# Side-chain replacements in a nanobody against a colicin E3-like ribonuclease domain

The target was a bacterial colicin E3-like ribonuclease domain-containing protein.

Target sequence: MSPVGRTNDDWLGSQVKVNRKGNSRWRNAEGSRLYEWDSTHGHIEAYNKRGHHVGVLDSETGQLIGAAVKGRSIDV

Starting nanobody, numbered sequentially along the chain: EVQLVESGGGLVQPGGSLRLSCAASGFTMSDYDMSWVRQAPGKGLEWIGEIKKGGSTKYNPSLKSLVTISRDNSKNTLYLQMNSLRAEDTATYYCTADSDYGYSYYGGMEYWGQGTTVTVSS

The two are predicted to dock like this:
Amino acid sequence: MSPVGRTNDDWLGSQVKVNRKGNSRWRNAEGSRLYEWDSTHGHIEAYNKRGHHVGVLDSETGQLIGAAVKGRSIDV
Amino acid sequence: EVQLVESGGGLVQPGGSLRLSCAASGFTMSDYDMSWVRQAPGKGLEWIGEIKKGGSTKYNPSLKSLVTISRDNSKNTLYLQMNSLRAEDTATYYCTADSDYGYSYYGGMEYWGQGTTVTVSS
């Protein structure tokens, strides 16, 4: 399955990009949410500040389109 | 283990009222922000509203006149009161929780229940 790329002026473009190695990551202004791009599905994976998955967001609008996946997490 | 179990769904006539419950275990409800989210058949998720740790509520503006969120911390139970129900309110209703402080329904929630189904039909 081919990776789905980001589009110009998408919702992540309005978030704060985190300077890091590895997977690209974004955050909201207050740091309560972290985001990573899901190139498999063309979605945004959202995490809380503890790195636990909180849902899936639409790439253009940032609206919640999927529930949290139990046990899914990222390093924080 | 955190668990959220919704109940109270079923068949209701248009114009009727229904109260959904969400029993929480594995955490103290007063330490968490809680919300209700629904999904109509063939549609996306729709945020209904939230109740913060401190007890303040916020609602989806399109639903505000029809719903009330409350909780009983002594029973560790969240409630959704729905009034003047219409066919478009047919959906699966989910209880959600997160200990992080969030201000936006775009933020998602860490814990989700299995959902309870409400069918509004004449």
């Amino acid at each position: 399955m081919s990776p789905v790329g980001r589009t110009n002026d998408d919702w992540l473009g309005s978030q704060v990009k985190v300077n890091r190695k590895g997977n690209s990551r974004w955050r909201n202004a207050e740091g309560s949410r972290l985001y990573e791009w899901d190139s498999t599905h063309g979605h945004i994976e959202a995490y809380n500040k503890r790195g636990h998955h909180v849902g899936v967001l639409d790439s253009e609008t940032g609206q919640l389109i999927g529930a949290a996946v139990k046990g899914r997490s990222i390093d924080v | 283990e955190v668990q959220l179990v919704e109940s109270g769904g079923g068949l209701v006539q248009p114009g009727g009222s229904l109260r959904l419950s969400c029993a929480a275990s594995g955490f103290t409800m007063s330490d968490y922000d809680m919300s209700w989210v629904r999904q109509a058949p063939g549609k996306g998720l729709e945020w209904i509203g939230e109740i913060k740790k401190g007890g303040s509520t916020k609602y989806n503006p399109s639903l505000k006149s029809l719903v009330t969120i409350s909780r009983d911390n002594s029973k560790n139970t969240l409630y959704l009161q729905m009034n003047s129900l219409r066919a478009e309110d047919t959906a699966t209703y989910y209880c959600t929780a997160d200990s992080d402080y969030g201000y936006s329904y775009y933020g998602g929630m860490e814990y989700w229940g299995q959902g309870t189904t409400v069918t509004v039909s004449s």

None of these binders was made or assayed, and all structures and binding effects are computed predictions.

## Design 1: Y101S

The first replacement was Y101S, in the binder's CDR3 loop, and the prediction was enhanced binding. Y101 had only grazed target S32, and the smaller serine made no steady contact. Elsewhere, binder M109 gained packing against target L64, while binder D100 lost its packing against target K49, so the benefit may have been indirect. This design became the current lead.

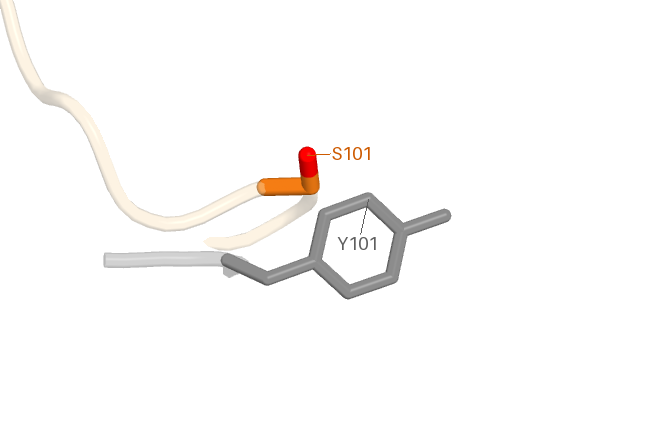
Y101S, with the old side chain gray and the new one orange; target residues, otherwise blue, are too distant to appear. The close-ups each come from a single predicted structure, whose polar contacts are dashed; the discussion ignores those that don't recur across predictions.

## Design 2: D100Y and E110S

D100Y and E110S, both in CDR3, rendered the modelled binder far less sticky toward the target. In the current lead, D100 formed salt bridges with target R33 and R50, while E110 paired with R50 and hydrogen-bonded to target N48 and H52. No reliable pose emerged, plausibly because both carboxylates facing these arginines were gone.

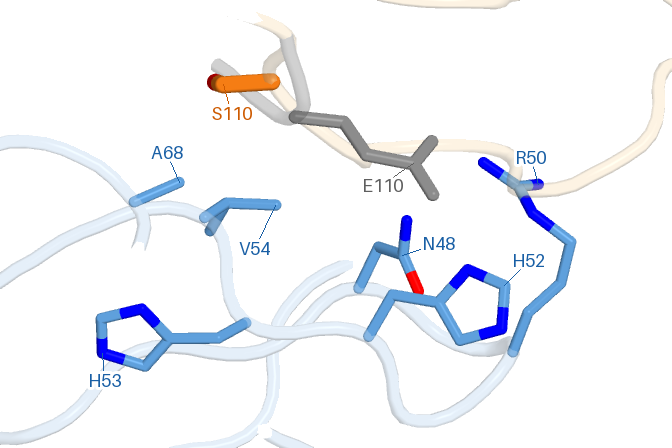
E110S, overlaid on the current lead's pose, with target N48, R50, H52 and V54.

## Design 3: Y105D

CDR3 was altered by Y105D, and the binder's predicted grip loosened greatly. The tyrosine had only brushed target Q63 and L64, and the aspartate found no steady partner. Binder D98 gained bonds to target N48 and R50, but binder D100 and G107 lost theirs to target R33, and binder M109 came off target L64. The added charge may have rearranged the loop.

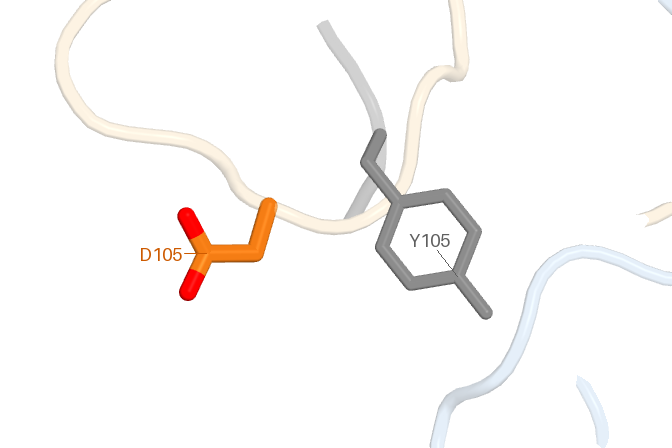
Y105D, with the earlier binder overlaid on the new pose and no target residue near enough to draw.

## Design 4: Y106L and G108Y

Relative to the current lead, Y106L and G108Y in CDR3 sharply weakened the computed association. Y106 had lightly touched target L57 and G62, and the G108 backbone had hydrogen-bonded to target R33. The variant could not be placed with confidence. A ring may not fit where glycine sat, although the two effects were not separated.

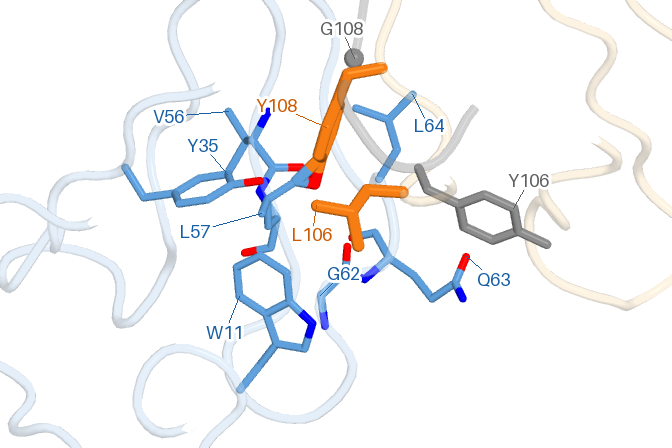
Y106L and G108Y, with target residues including L57, G62, Q63 and L64.

## Design 5: M109F

What M109F did to predicted binding was weaken it. This CDR3 position kept both its backbone hydrogen bond with target V54 and its packing against target L64. Its neighbour E110, however, lost a hydrogen bond to target N48, suggesting that accommodating the rigid ring carried a cost nearby.

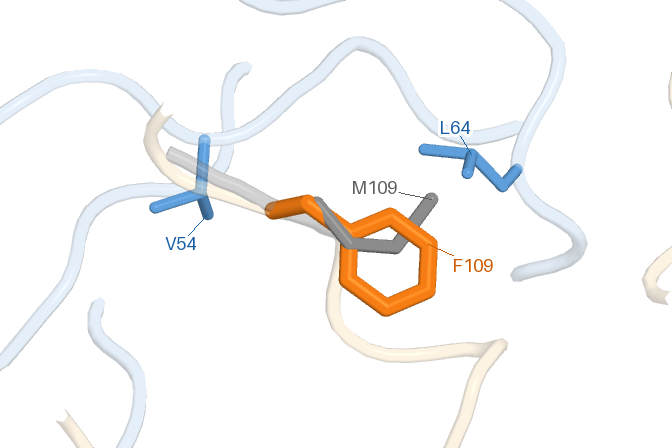
M109F beside target V54 and L64.

## Design 6: D98Y and E110Y

For D98Y with E110Y, the prediction was greatly reduced binding. These CDR3 acids had formed salt bridges with target R33 and R50, respectively, and the variant had no dependable pose. Tyrosine can hydrogen-bond, but it is bulky and neutral, which probably made it a poor substitute beside the arginines.

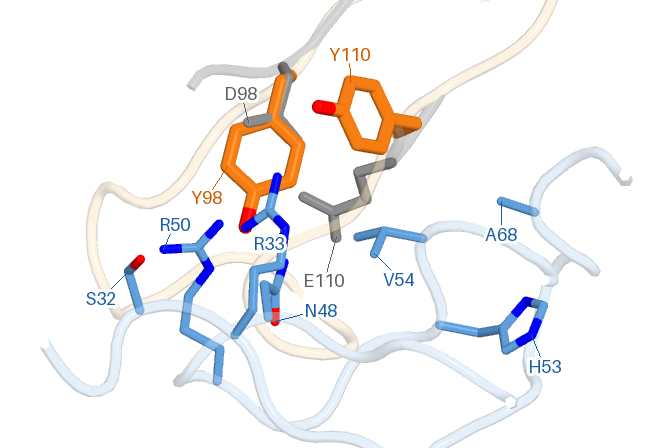
D98Y and E110Y, overlaid on the current lead's pose, with target R33, N48, R50 and V54.

## Design 7: G108R and M109N

G108R and M109N left the binder much less sticky in the model. These adjacent CDR3 residues had bonded through their backbones to target R33 and V54, and no trustworthy pose remained. Arginine may have brought unwelcome bulk and positive charge near R33, while polar asparagine may have suited target L64 less well than methionine.

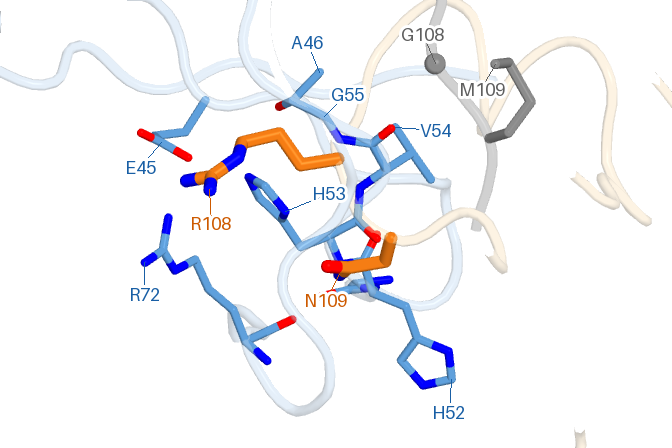
G108R and M109N, overlaid on the current lead's pose, with target E45, H52, H53 and V54.

## Design 8: D100A and G108Y

The binder received D100A and G108Y, and its expected hold became far looser. Alanine removed the carboxylate that had paired with target R33 and R50, and tyrosine added bulk where the glycine backbone had met R33. With the binding geometry unresolved, neither replacement could be singled out.

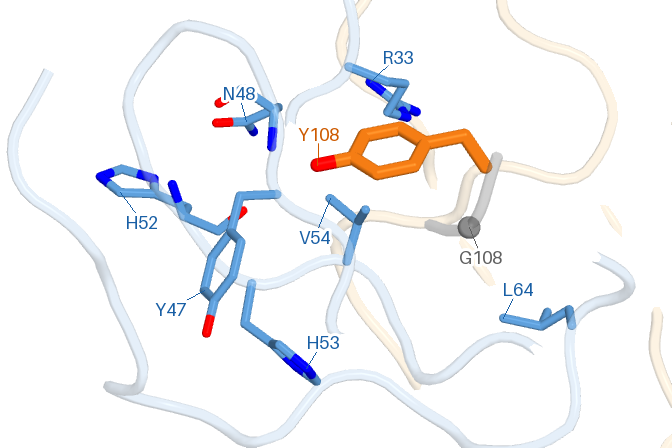
G108Y, overlaid on the current lead's pose, with target R33, N48, V54 and L64.

## Design 9: D98Y and D100N

Compared with the current lead, D98Y and D100N greatly weakened the predicted association. Both aspartates had paired with target R33, and D100 also with target R50. No convincing pose was found. Asparagine keeps roughly the shape of aspartate, so lost charge or the bulk of Y98 was the likelier cause.

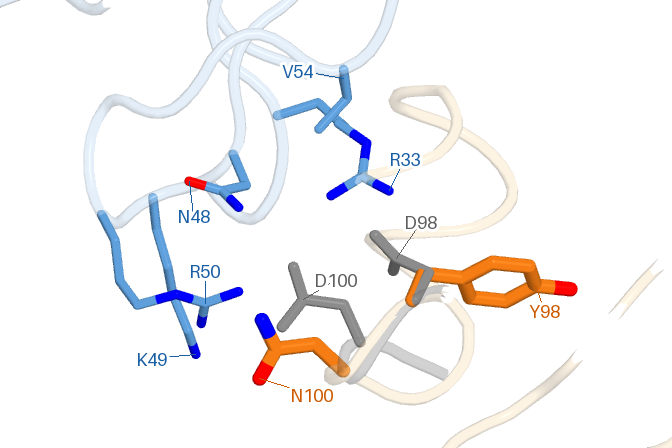
D98Y and D100N, overlaid on the current lead's pose, with target R33, N48, K49 and R50.

## Design 10: G108W and E110N

The effect of G108W and E110N on computed binding was to weaken it severely. The pose was uncertain, so new contacts could not be assigned. Tryptophan may have obstructed the backbone's approach to target R33, and the shorter, neutral asparagine could not reproduce the salt bridge from E110 to target R50.

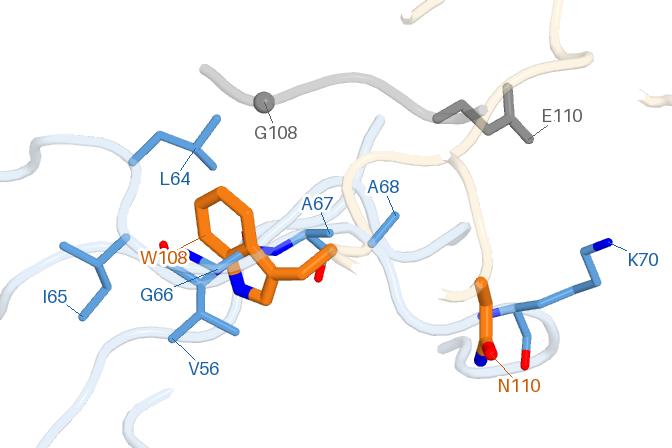
G108W and E110N, overlaid on the current lead's pose, with target V56, L64, A67 and K70.

## Design 11: Y106F and E110G

Y106F was examined with E110G, and the forecast was much poorer binding. No reliable pose was obtained. Y106F removed only a hydroxyl from a residue in marginal contact, whereas E110G deleted the side chain that engaged target N48, R50 and H52. The latter seemed the more probable cause, though it was not tried alone.

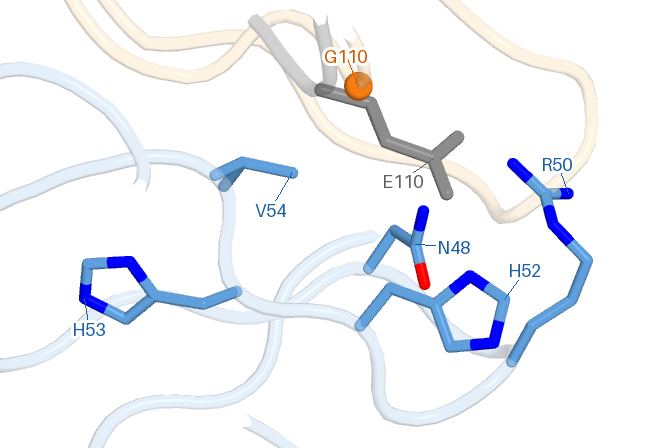
E110G, overlaid on the current lead's pose, with target N48, R50, H52, H53 and V54.

## Design 12: G108Y and E110I

G108Y and E110I made the modelled binder adhere far less well. It adopted a different pose, with Y108 against target N48 and K49, and I110 against target V54 and L64. This packing apparently did not compensate for the glycine's backbone bond to target R33 and the glutamate's polar network.

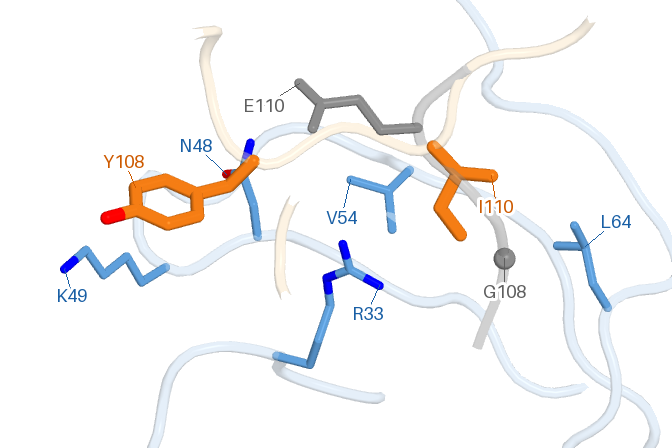
G108Y and E110I, with the earlier binder overlaid on the new pose, beside target R33, N48, K49, V54 and L64.

## Design 13: Y103L and G107W

CDR3 was changed by Y103L and G107W, which loosened the predicted grip. Y103 had hydrogen-bonded to target E30 and rested against target S32 and R33, whereas leucine made no lasting contact. W107 kept the backbone bond to R33 and added packing there, while binder Y105 took over from M109 against target L64. Losing the Y103 contacts may have outweighed the gains.

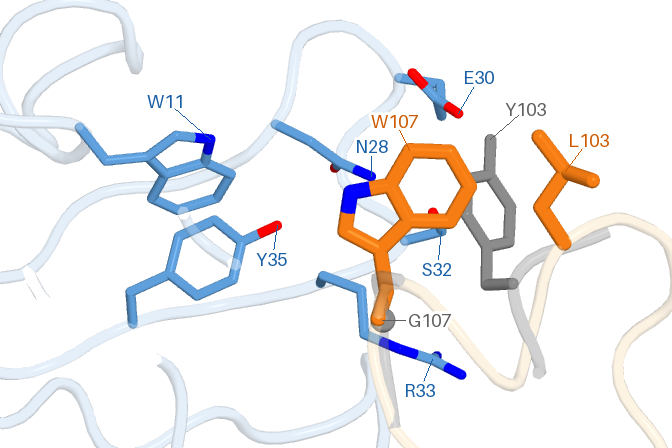
Y103L and G107W, with target residues including N28, E30, S32 and R33.

## Design 14: D98K

Relative to the current lead, D98K strongly weakened the computed association. The aspartate's salt bridge with target R33 gave way to a glancing contact, consistent with repulsion between like charges. Binder E110 picked up a salt bridge with R33, but binder S99 and D100 lost their bonds to target R50, and framework L45 came off target L64.

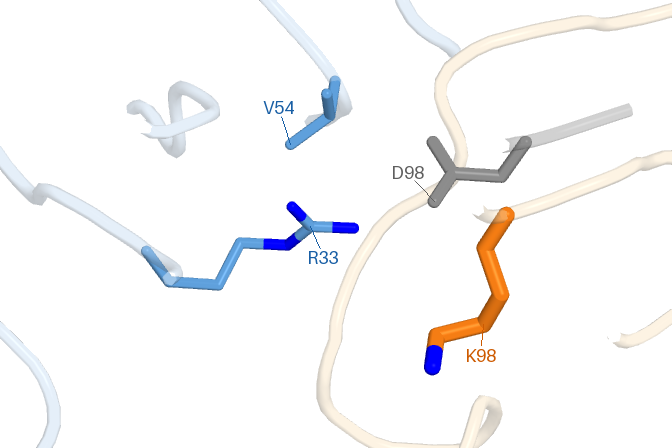
D98K beside target R33 and V54.

## Design 15: S99E and M109Y

What S99E and M109Y did to predicted binding was strengthen it. At CDR3 position 99, a hydrogen bond to target R50 became a salt bridge. Y109 kept the backbone bond with target V54 but lost the packing against target L64. Binder D100 exchanged its salt bridges for a backbone bond to target R33, binder G107 lost its bond to R33, and binder Y103 gained a backbone bond to target E30.

The new charge pair was a plausible source of the improvement, but neither replacement was isolated. Both joined Y101S in the current lead.

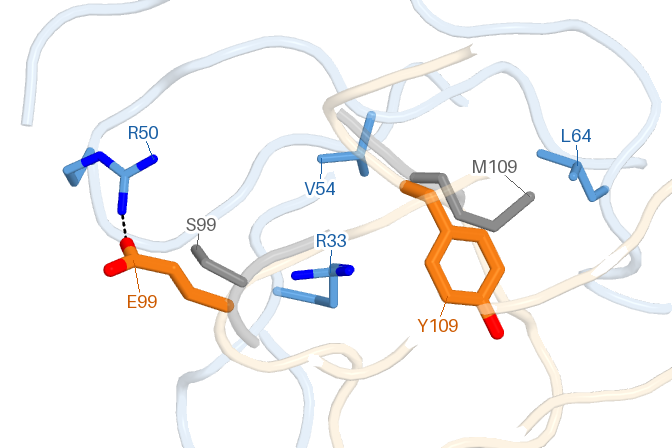
S99E and M109Y with target R33, R50, V54 and L64.

## Design 16: Y105G and Y106N

For Y105G with Y106N, the prediction was enhanced binding. Position 105 had no steady contact before or after. Y106 had packed against target Q63, whereas asparagine only skimmed target L57, G62, Q63 and L64. Binder D100 gained packing against target S32. These contacts did not readily explain the gain, though smaller residues may have let CDR3 settle better. Both replacements were kept.

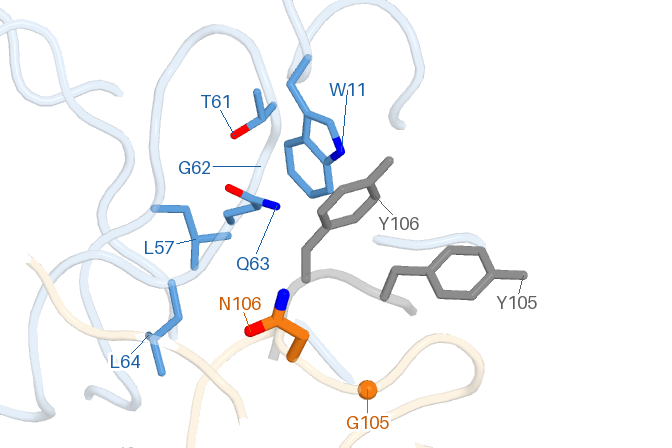
Y105G and Y106N, with target residues including L57, G62, Q63 and L64.

## What the predictions favored

Design 16 was the best overall, carrying S99E, Y101S, Y105G, Y106N and M109Y. It had a confidently modelled interface and was predicted to bind far better than the starting nanobody.

Final sequence: EVQLVESGGGLVQPGGSLRLSCAASGFTMSDYDMSWVRQAPGKGLEWIGEIKKGGSTKYNPSLKSLVTISRDNSKNTLYLQMNSLRAEDTATYYCTADEDSGYSGNGGYEYWGQGTTVTVSS

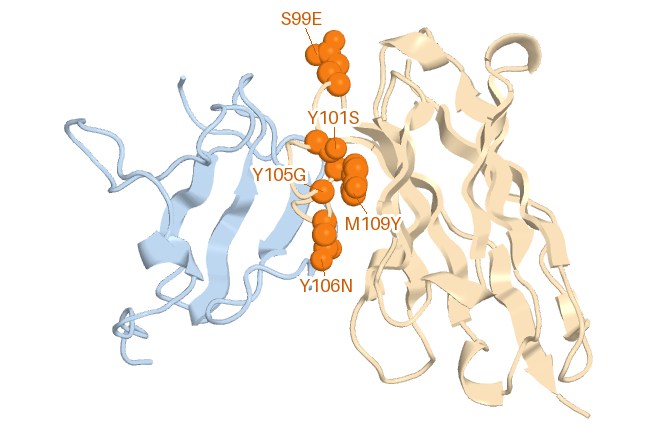
The final complex, with the target pale blue, the binder pale orange and side chains that differ from the start as orange spheres.

The predictions favored acidic CDR3 side chains facing the target's basic and polar patch. In the final design, binder D98 paired with target R33, E99 paired with target R50, and E110 hydrogen-bonded to target N48 and H52. Backbone bonds joined binder D100 and G108 to target R33, Y103 to target E30, and Y109 to target V54. Framework residues, never varied, supplied hydrophobic packing: L45 against target I65 and G66, and W112 against target L64 and A67.

Small, neutral residues were favored at binder position 101 and, jointly, at 105 and 106. The single replacements to avoid were lysine at 98, aspartate at 105 and phenylalanine at 109, although tyrosine at 109 was accepted alongside S99E. Every design that replaced D100, Y103, G108 or E110 fared worse, always with another replacement present. Within that limit, the predictions favored keeping the acids, the tyrosine at 103 and the glycine at 108.